# Reshaping a nanobody interface against a Microbacterium antitoxin

The target was the antitoxin Xre/MbcA/ParS-like toxin-binding domain-containing protein from an unclassified Microbacterium.

Target sequence: MIAGEQEILRTADSRALVGRLIEVLGPTLVSTLAGSTDTHAAMTWATPDGPKPNMEALTRLRCAADAWRAISEVEGDDIARAWFIGGNSWLSEDAPVTAIREGRFTEVTTAVTACVEDTFSG

Starting nanobody, numbered sequentially along its chain: QVQLQESGGGLVQAGGSLRLSCAASGNISSFSEMGWYRQAPGKEREFVAGIRINGNTKYADSVKGRFTISRDNAKNTVYLQMNSLKPEDTAVYYCAVRIRTIRNVYKKDEYWGQGTQVTVSS

Modelled complex:
């Protein structure tokens, strides 16, 4: 069951990916993460037979999906959602949404790892 | 503010068992990590066991196979079942929680219980 939902986040099907991200992050944040200035972009991409996001947008959204999956598993949905919009010291005080829009994916992955590995023993 | 209430400590013969409980309360939507540390006289506090919101556990090597940590997320309560107790397990056991909040998702705040004495006689 949970594996099926996580598989959607890893699939090449851009409509399914966008739909799932809208469910967990909301359409405005998903549009912003993708690099769009149009807050309706995510809903347009999720529409059956609608246009697909371009390659840059899809790369940003896959980065966001990986971050969501990693953080939500260990911190819960509310913290994982909020993680995208606060200033992050691993990102030079930029929000992760800003870093993702700027294509700083390695920095984002490092910041995600720092969040996930911040545990009692580690 | 978070409050922690430990219970279940006491005096037990070597080879015996005890179950520690710690109920956490406060205006927090979820407790990211809950766990136990212990401190014997003249020694530094050491990690015993921890459990994350998703159920992932970690144990100090000295207690693996003998201690089991669990949590009841509905009651915000963490338990430590201690079996096959040894005199070396004699210590004050502290409940600990680590929390992120929506206002600062990049830093965990730590809260500690007052401790409960476990004494294992030979």
């Amino acid at each position: 069951m949970i594996a099926g939902e996580q598989e959607i986040l890893r699939t090449a099907d851009s409509r399914a990916l966008v739909g799932r991200l809208i469910e967990v992050l909301g359409p405005t944040l998903v549009s912003t993460l993708a690099g769009s200035t149009d807050t309706h972009a995510a809903m347009t991409w999720a529409t059956p037979d609608g246009p697909k996001p371009n390659m840059e947008a899809l790369t940003r959204l896959r980065c966001a999906a990986d971050a969501w999956r990693a953080i939500s598993e260990v911190e819960g949905d509310d913290i994982a959602r909020a993680w995208f919009i606060g200033g992050n010291s691993w990102l030079s005080e930029d929000a992760p949404v800003t870093a993702i829009r700027e294509g700083r994916f390695t920095e984002v992955t490092t910041a995600v790892t720092a969040c996930v590995e911040d545990t009692f023993s580690g | 503010q978070v409050q922690l209430q430990e219970s279940g400590g006491g005096l037990v013969q070597a080879g015996g068992s005890l179950r520690l409980s710690c109920a956490a309360s406060g205006n927090i939507s979820s407790f990211s990590e809950m766990g136990w540390y212990r401190q014997a006289p003249g020694k530094e506090r050491e990690f015993v066991a921890g459990i994350r919101i998703n159920g992932n556990t970690k144990y100090a090597d000295s207690v693996k196979g003998r201690f089991t940590i669990s949590r009841d997320n509905a009651k915000n309560t963490v338990y430590l079942q201690m079996n096959s107790l040894k005199p070396e397990d004699t210590a004050v056991y502290y409940c600990a929680v680590r929390i992120r909040t929506i206002r600062n998702v990049y830093k965990k705040d730590e809260y500690w219980g007052q401790g409960t004495q476990v004494t294992v006689s030979s």

All structures and substitution effects were predicted by computation, and none was measured.

## Design 1: Ile102Leu/Val105Pro

In the binder's CDR3, Ile102 grazed target Asp78, Ile79 and Ala82, while Val105 rested against target Ile79, Ala82 and Trp83. The prediction for Ile102Leu/Val105Pro was favorable.

Leu102 settled against target Asp78 and Ile79, and Pro105 against Ala82 and Trp83. Leucine may have fitted this helical surface better, and proline may have stiffened the loop, but their contributions were not separated. This design became the parent sequence, the base for further substitutions until another surpassed it.

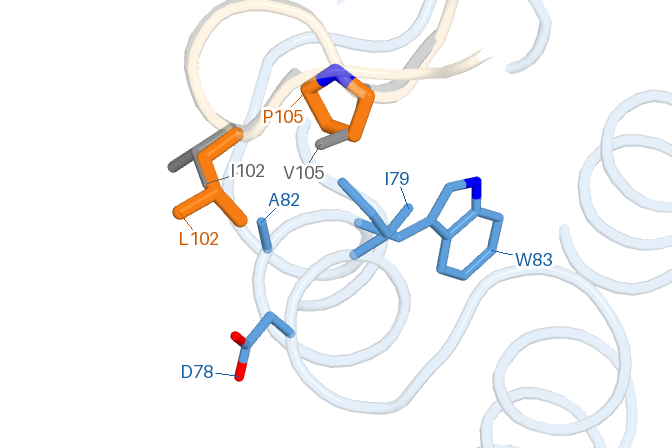
Ile102Leu/Val105Pro beside target Asp78, Ile79, Ala82 and Trp83, with old side chains gray, new ones orange and target residues blue. Each close-up shows one of several predicted models, with close polar atoms joined by dashes; the text counts only contacts that most of the models share.

## Design 2: Ala96Arg

Ala96Arg replaced a framework residue with no stable target contact in the parent sequence. The computed verdict was an impaired binder.

Arginine found no partner either, and binder Ser30 and Phe47 lost their respective contacts with target Glu75 and Gly122. The bulky side chain may have disturbed its surroundings.

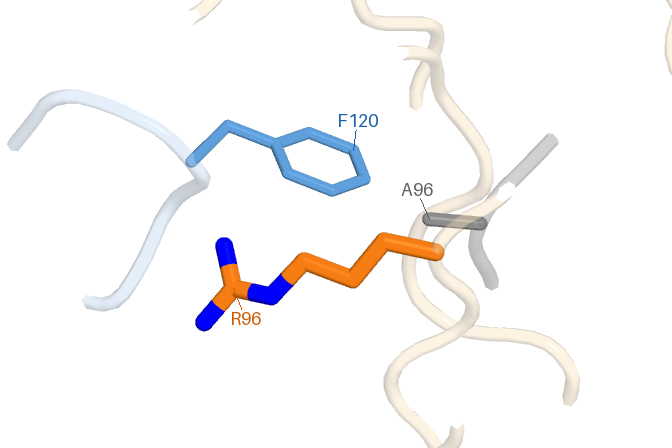
Ala96Arg near target Phe120.

## Design 3: Ser32Asp/Tyr106Glu

Binder Ser32, in CDR1, hydrogen-bonded to target Glu75. Tyr106, in CDR3, lay against target Trp83 and the Gly86–Asn88 loop, bonding to the Trp83 and Gly86 backbones. The binder carrying Ser32Asp/Tyr106Glu was predicted to greatly underperform the parent sequence.

Asp32 put a negative charge beside target Glu75, while Glu106 reached only target Asn88 and Ser89. Both repulsion and lost backbone bonds plausibly contributed.

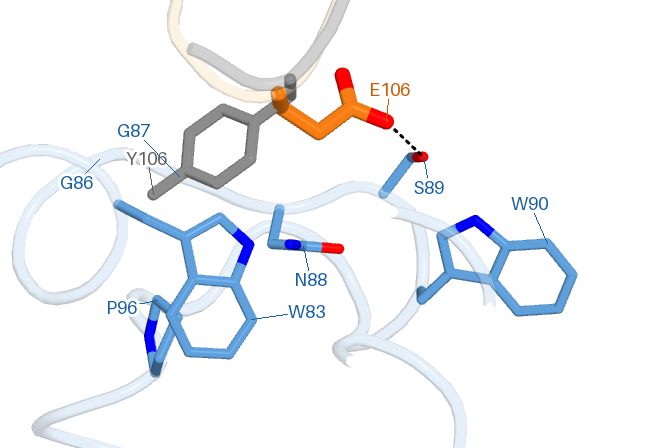
Tyr106Glu beside target Trp83 and Gly86–Ser89.

## Design 4: Arg98Tyr/Tyr106Gly

In CDR3, Arg98 formed a salt bridge with target Asp118, and Tyr106 held the target's Gly86 loop. For Arg98Tyr/Tyr106Gly, predicted affinity fell sharply.

Tyr98 leaned on target Thr119 and Phe120, while Gly106 made no lasting contact. Target Asp118 also lost its bridge to binder Arg100 and lay near the binder's acidic Glu33. Aromatic packing apparently could not offset the combined losses.

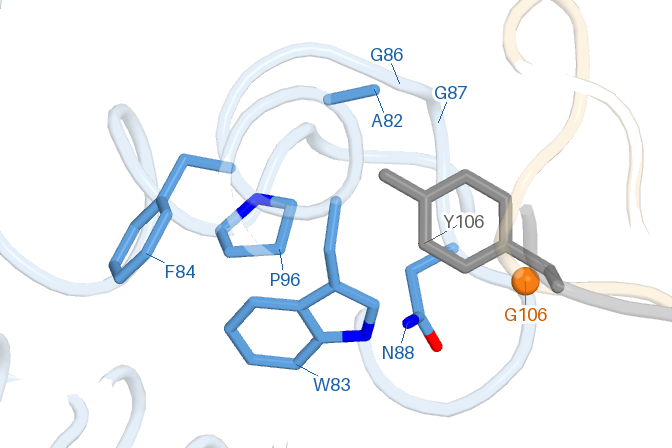
Tyr106Gly beside target Trp83 and Gly86–Asn88.

## Design 5: Leu102Val

Leu102Val shortened the CDR3 side chain resting on target Asp78 and Ile79. It had essentially no predicted effect, and the parent sequence was retained.

Val102 touched target Asp78 and Ala82, while binder Ser30 picked up target Ile79. One modest packing arrangement seemed to replace another.

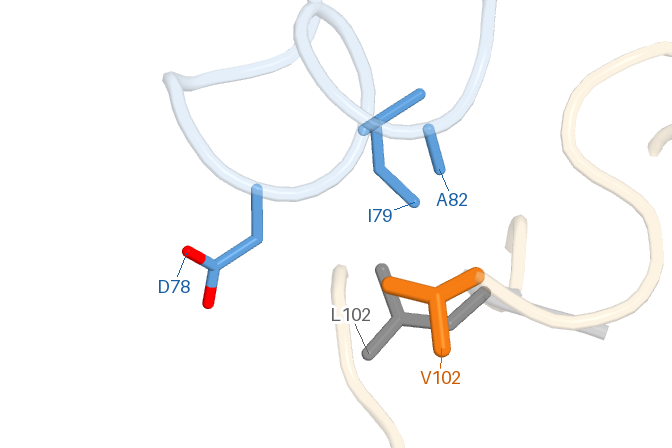
Leu102Val beside target Asp78, Ile79 and Ala82.

## Design 6: Ser32Phe/Lys108Glu

Ser32Phe/Lys108Glu changed two partners of target Glu75: Ser32 supplied a hydrogen bond, and CDR3's Lys108 a salt bridge. The lysine also bonded to the target's Asp118 backbone. The modelled verdict was a severely impaired binder.

No reliable binding orientation emerged, so new contacts could not be assigned. Crowding by phenylalanine and charge reversal beside an acidic patch were both plausible causes.

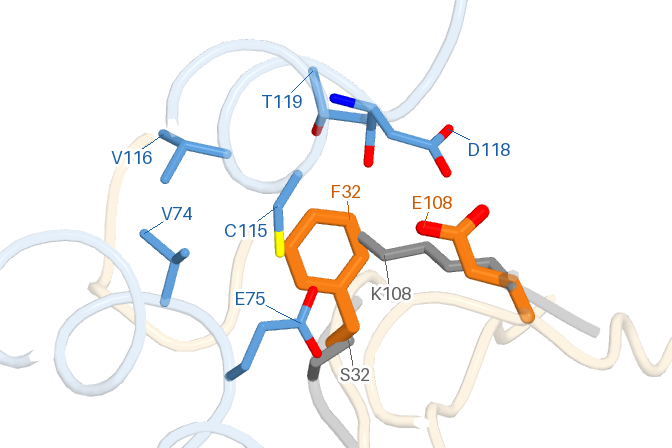
Ser32Phe/Lys108Glu overlaid on the parent's pose, near target Glu75 and Asp118.

## Design 7: Ser32His/Arg100Val

Binder Ser32 bonded to target Glu75. Arg100, in CDR3, bridged target Glu75 and Asp118, touched Ile79 and bonded to the Cys115 backbone. With Ser32His/Arg100Val, the binder was expected to fall far short of the parent sequence.

Its placement on the target was uncertain. Valine lacks arginine's reach and charge, a likely handicap, although histidine may also have fitted poorly.

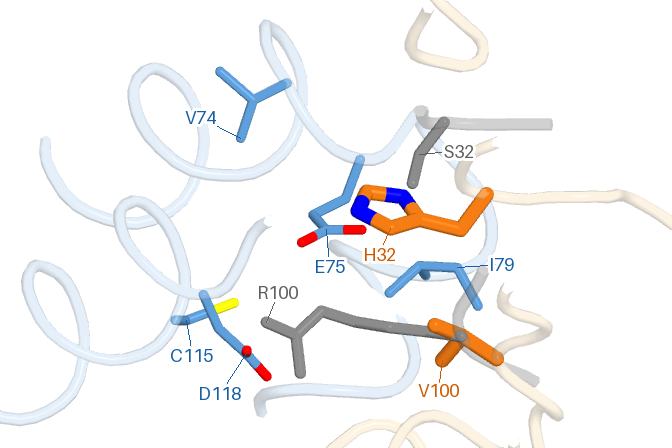
Ser32His/Arg100Val near target Glu75, Ile79, Cys115 and Asp118.

## Design 8: Thr57Ala

Thr57Ala trimmed a CDR2 residue with no persistent target contact. Predicted affinity stayed about level, and the substitution was not kept.

Alanine likewise stayed clear of the target, suggesting that this position contributed little.

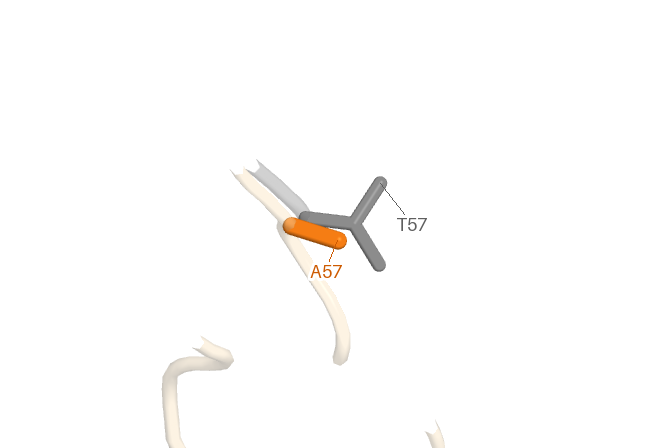
Thr57Ala, with no target residue close enough to draw.

## Design 9: Arg100Tyr/Lys108Leu

Arg100Tyr/Lys108Leu replaced two basic CDR3 residues that both engaged target Glu75 and Asp118. The prediction was strongly unfavorable.

The complex had no dependable arrangement. Neither replacement could form salt bridges, so the target's acidic patch probably lost much of its charge pairing.

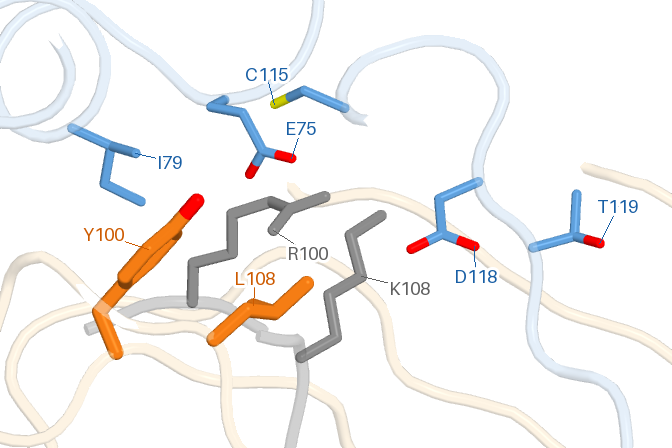
Arg100Tyr/Lys108Leu near target Glu75 and Asp118.

## Design 10: Ser32Asp/Arg100Tyr

Ser32Asp/Arg100Tyr altered the serine bonded to target Glu75 and the arginine spanning target Glu75 and Asp118. The computed verdict was a much weaker binder.

Again, the binder could not be placed with confidence. Adding a negative charge while removing a positive one likely suited this acidic surface poorly.

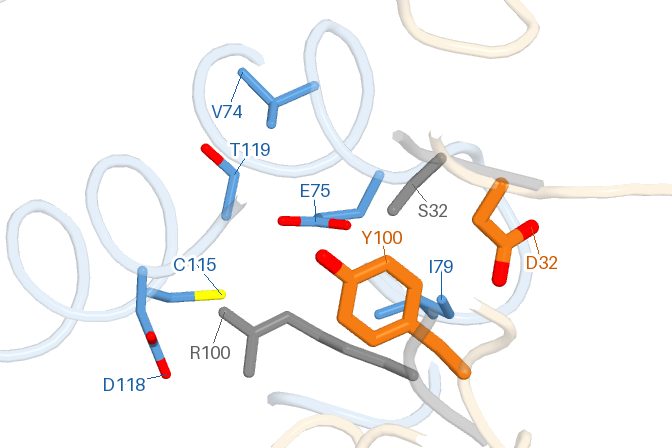
Ser32Asp/Arg100Tyr near target Glu75, Ile79 and Asp118.

## Design 11: Ile51Val/Asn54Thr

In CDR2, Ile51 brushed target Phe120, and Asn54 lay against target Glu73. The binder carrying Ile51Val/Asn54Thr was predicted to underperform the parent sequence.

Val51 still skimmed target Phe120, and Thr54 touched both Glu73 and Val74 of the target. These contacts did not explain the decline.

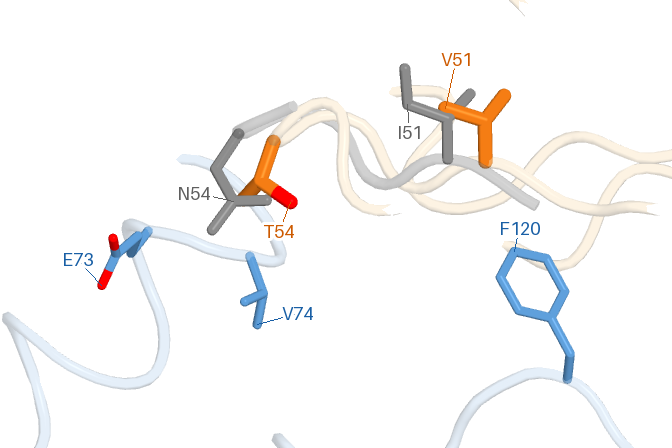
Ile51Val/Asn54Thr near target Glu73, Val74 and Phe120.

## Design 12: Arg98Tyr/Leu102Lys

Binder Arg98 paired with target Asp118, and Leu102 rested on target Asp78 and Ile79. For Arg98Tyr/Leu102Lys, modelled affinity dropped steeply.

Tyr98 met target Phe120, while Lys102 touched target Asp78 without forming a salt bridge. Binder Ser30, Ser32 and Lys108 all lost polar links to target Glu75, suggesting that the disruption spread across the acidic patch.

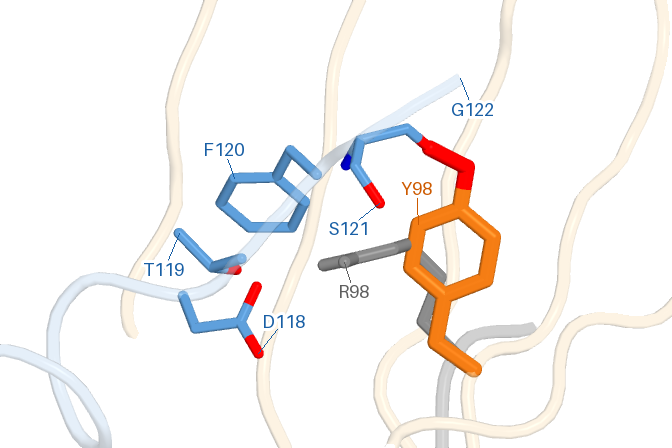
Arg98Tyr beside target Asp118, Thr119 and Phe120.

## Design 13: Arg98Tyr/Tyr106Ser

Arg98Tyr/Tyr106Ser changed CDR3 residues that held target Asp118 and the Gly86 loop, respectively. The prediction was unfavorable.

Tyr98 touched target Thr119, while Ser106 bonded to the target's Gly87 backbone and contacted Asn88. The setback was milder than with Arg98Tyr/Tyr106Gly, perhaps because serine preserved some hold on the loop.

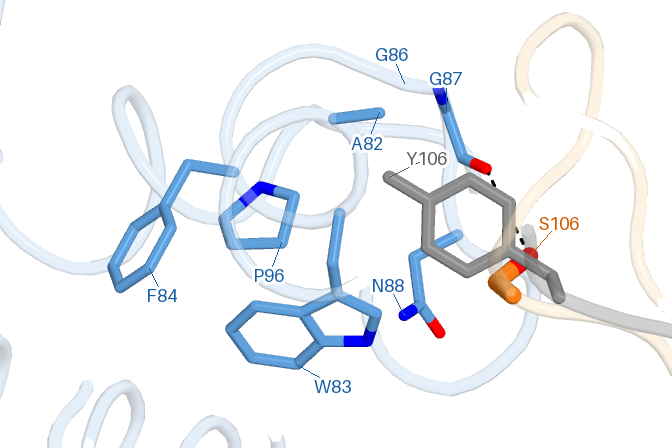
Tyr106Ser beside target Trp83, Gly87 and Asn88.

## Design 14: Ser30Val/Ile53Pro

Ser30, in CDR1, bonded to the target's Glu75 backbone, and Ile53, in CDR2, sat against target Val74. The computed verdict on Ser30Val/Ile53Pro was an impaired binder.

Val30 made no stable contact, and Pro53 scarcely reached target Val74. Binder Phe31 gained packing, but Ser32 lost its bond to target Glu75, and Asn54 its contact with target Glu73. Both binder loops may have shifted.

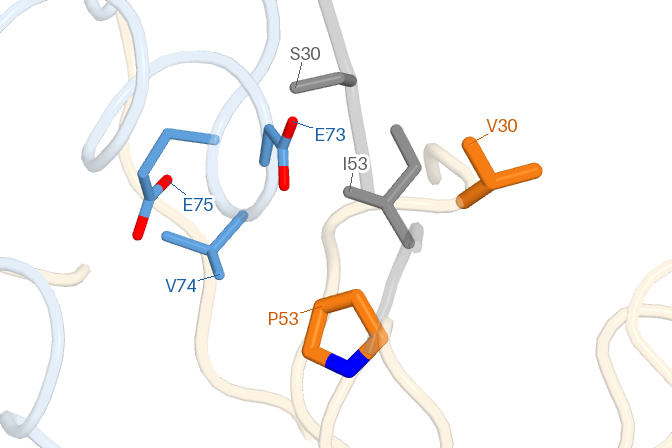
Ser30Val/Ile53Pro near target Glu73, Val74 and Glu75.

## Design 15: Lys58Thr/Tyr106Asn

Lys58, in CDR2, grazed target Phe120 and Gly122, while Tyr106 covered target Trp83 and the adjoining loop. The binder carrying Lys58Thr/Tyr106Asn roughly matched the parent sequence in predicted binding and was not adopted.

Thr58 lacked a steady contact, and Asn106 bonded to the target's Gly87 backbone. A polar link to this loop apparently could suffice without an aromatic ring.

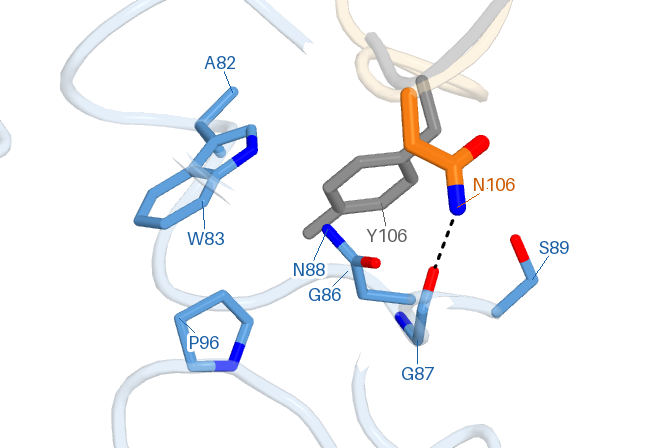
Tyr106Asn beside target Trp83 and Gly86–Asn88.

## Design 16: Ser30Arg/Tyr106Gln

Binder Ser30 bonded to the target backbone at Glu75, and Tyr106 did so at Trp83 and Gly86. For Ser30Arg/Tyr106Gln, expected affinity stayed about level, leaving the parent sequence in place.

Arg30 formed a salt bridge with target Asp78. Gln106 reproduced tyrosine's contacts and added hydrogen bonds to target Trp83 and Asn88. The cost of ordering and desolvating flexible side chains may have offset the extra bonds.

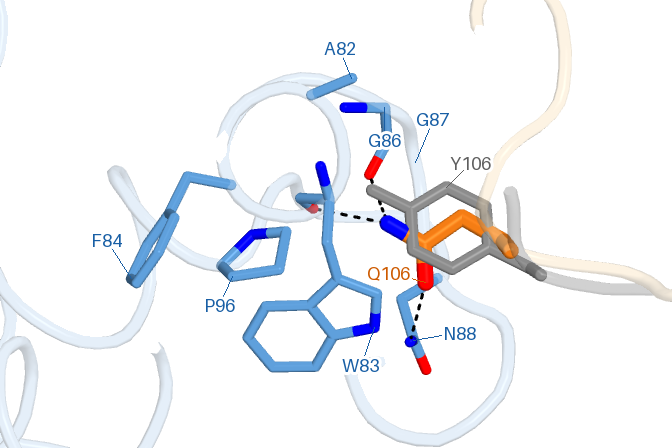
Tyr106Gln beside target Trp83, Gly86 and Asn88.

## Design 17: Tyr106Trp

Tyr106Trp enlarged the CDR3 ring that lay along the target's Gly86 loop and formed two backbone hydrogen bonds. The prediction was unfavorable.

Trp106 lost both bonds and only brushed target Gly87. The larger ring, lacking a hydroxyl, probably could not fit the site in the same way.

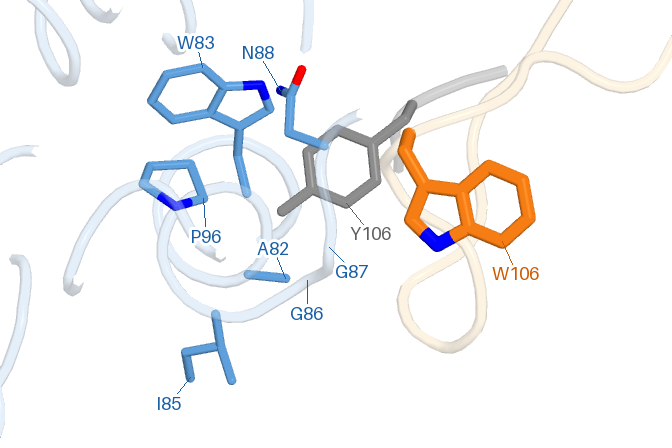
Tyr106Trp beside target Trp83 and Gly86–Asn88.

## Design 18: Ile53Arg

Ile53Arg replaced the hydrophobic CDR2 residue resting on target Val74. The computed verdict was an improved binder, and the substitution was kept.

Arg53 formed a salt bridge with target Asp78, lay along Glu75 and bonded to its backbone. Binder Arg52 gained a bridge to target Glu75, and Asn54 added contacts with target Glu73 and Val74, although binder Ser30 lost its backbone bond. Arginine's length and charge likely let CDR2 engage more of the acidic surface.

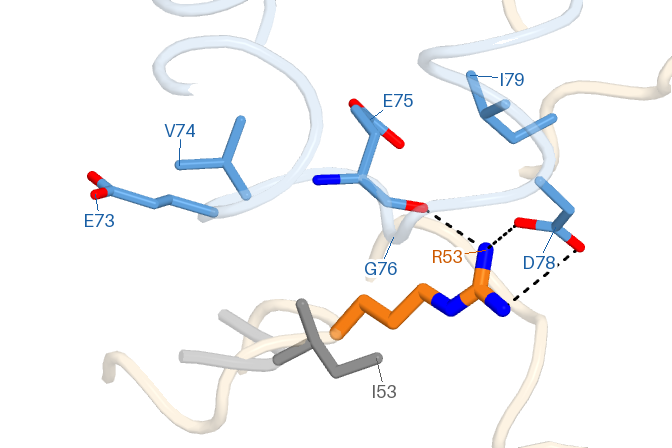
Ile53Arg beside target Val74, Glu75 and Asp78.

## What this target wants from a binder

The best design, Ile53Arg/Ile102Leu/Val105Pro, had a confidently modelled interface and far better predicted binding than the starting nanobody.

Final sequence: QVQLQESGGGLVQAGGSLRLSCAASGNISSFSEMGWYRQAPGKEREFVAGIRRNGNTKYADSVKGRFTISRDNAKNTVYLQMNSLKPEDTAVYYCAVRIRTLRNPYKKDEYWGQGTQVTVSS

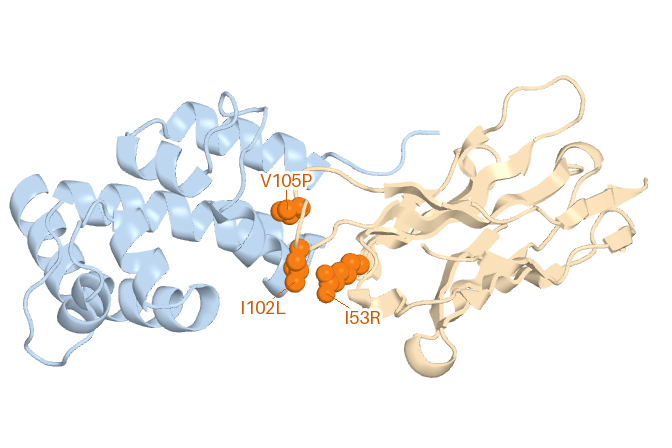
The final complex, with the target pale blue, the binder pale orange and the Ile53Arg/Ile102Leu/Val105Pro side chains as orange spheres.

The predictions favored long, positively charged side chains facing target Glu75, Asp78 and Asp118. Binder Arg52, Arg53, Arg98, Arg100 and Lys108 supplied them, with the small Ser32 adding a hydrogen bond. Around this network, binder Leu102 and Pro105 were favored as a pair against the target's Asp78–Trp83 helix, while binder Glu33, Tyr37 and Phe47, never varied, surrounded target Phe120. Binder position 106 appeared to need a hydrogen bond to the target backbone around Gly86 and Gly87, which tyrosine, glutamine and asparagine each provided.

The predictions argued against arginine at binder position 96 and tryptophan at 106. On the evidence of paired substitutions only, they also disfavored Ile51Val/Asn54Thr, Ser30Val/Ile53Pro, acidic or bulky residues at 32, and removal of the positive charge at 98, 100 or 108.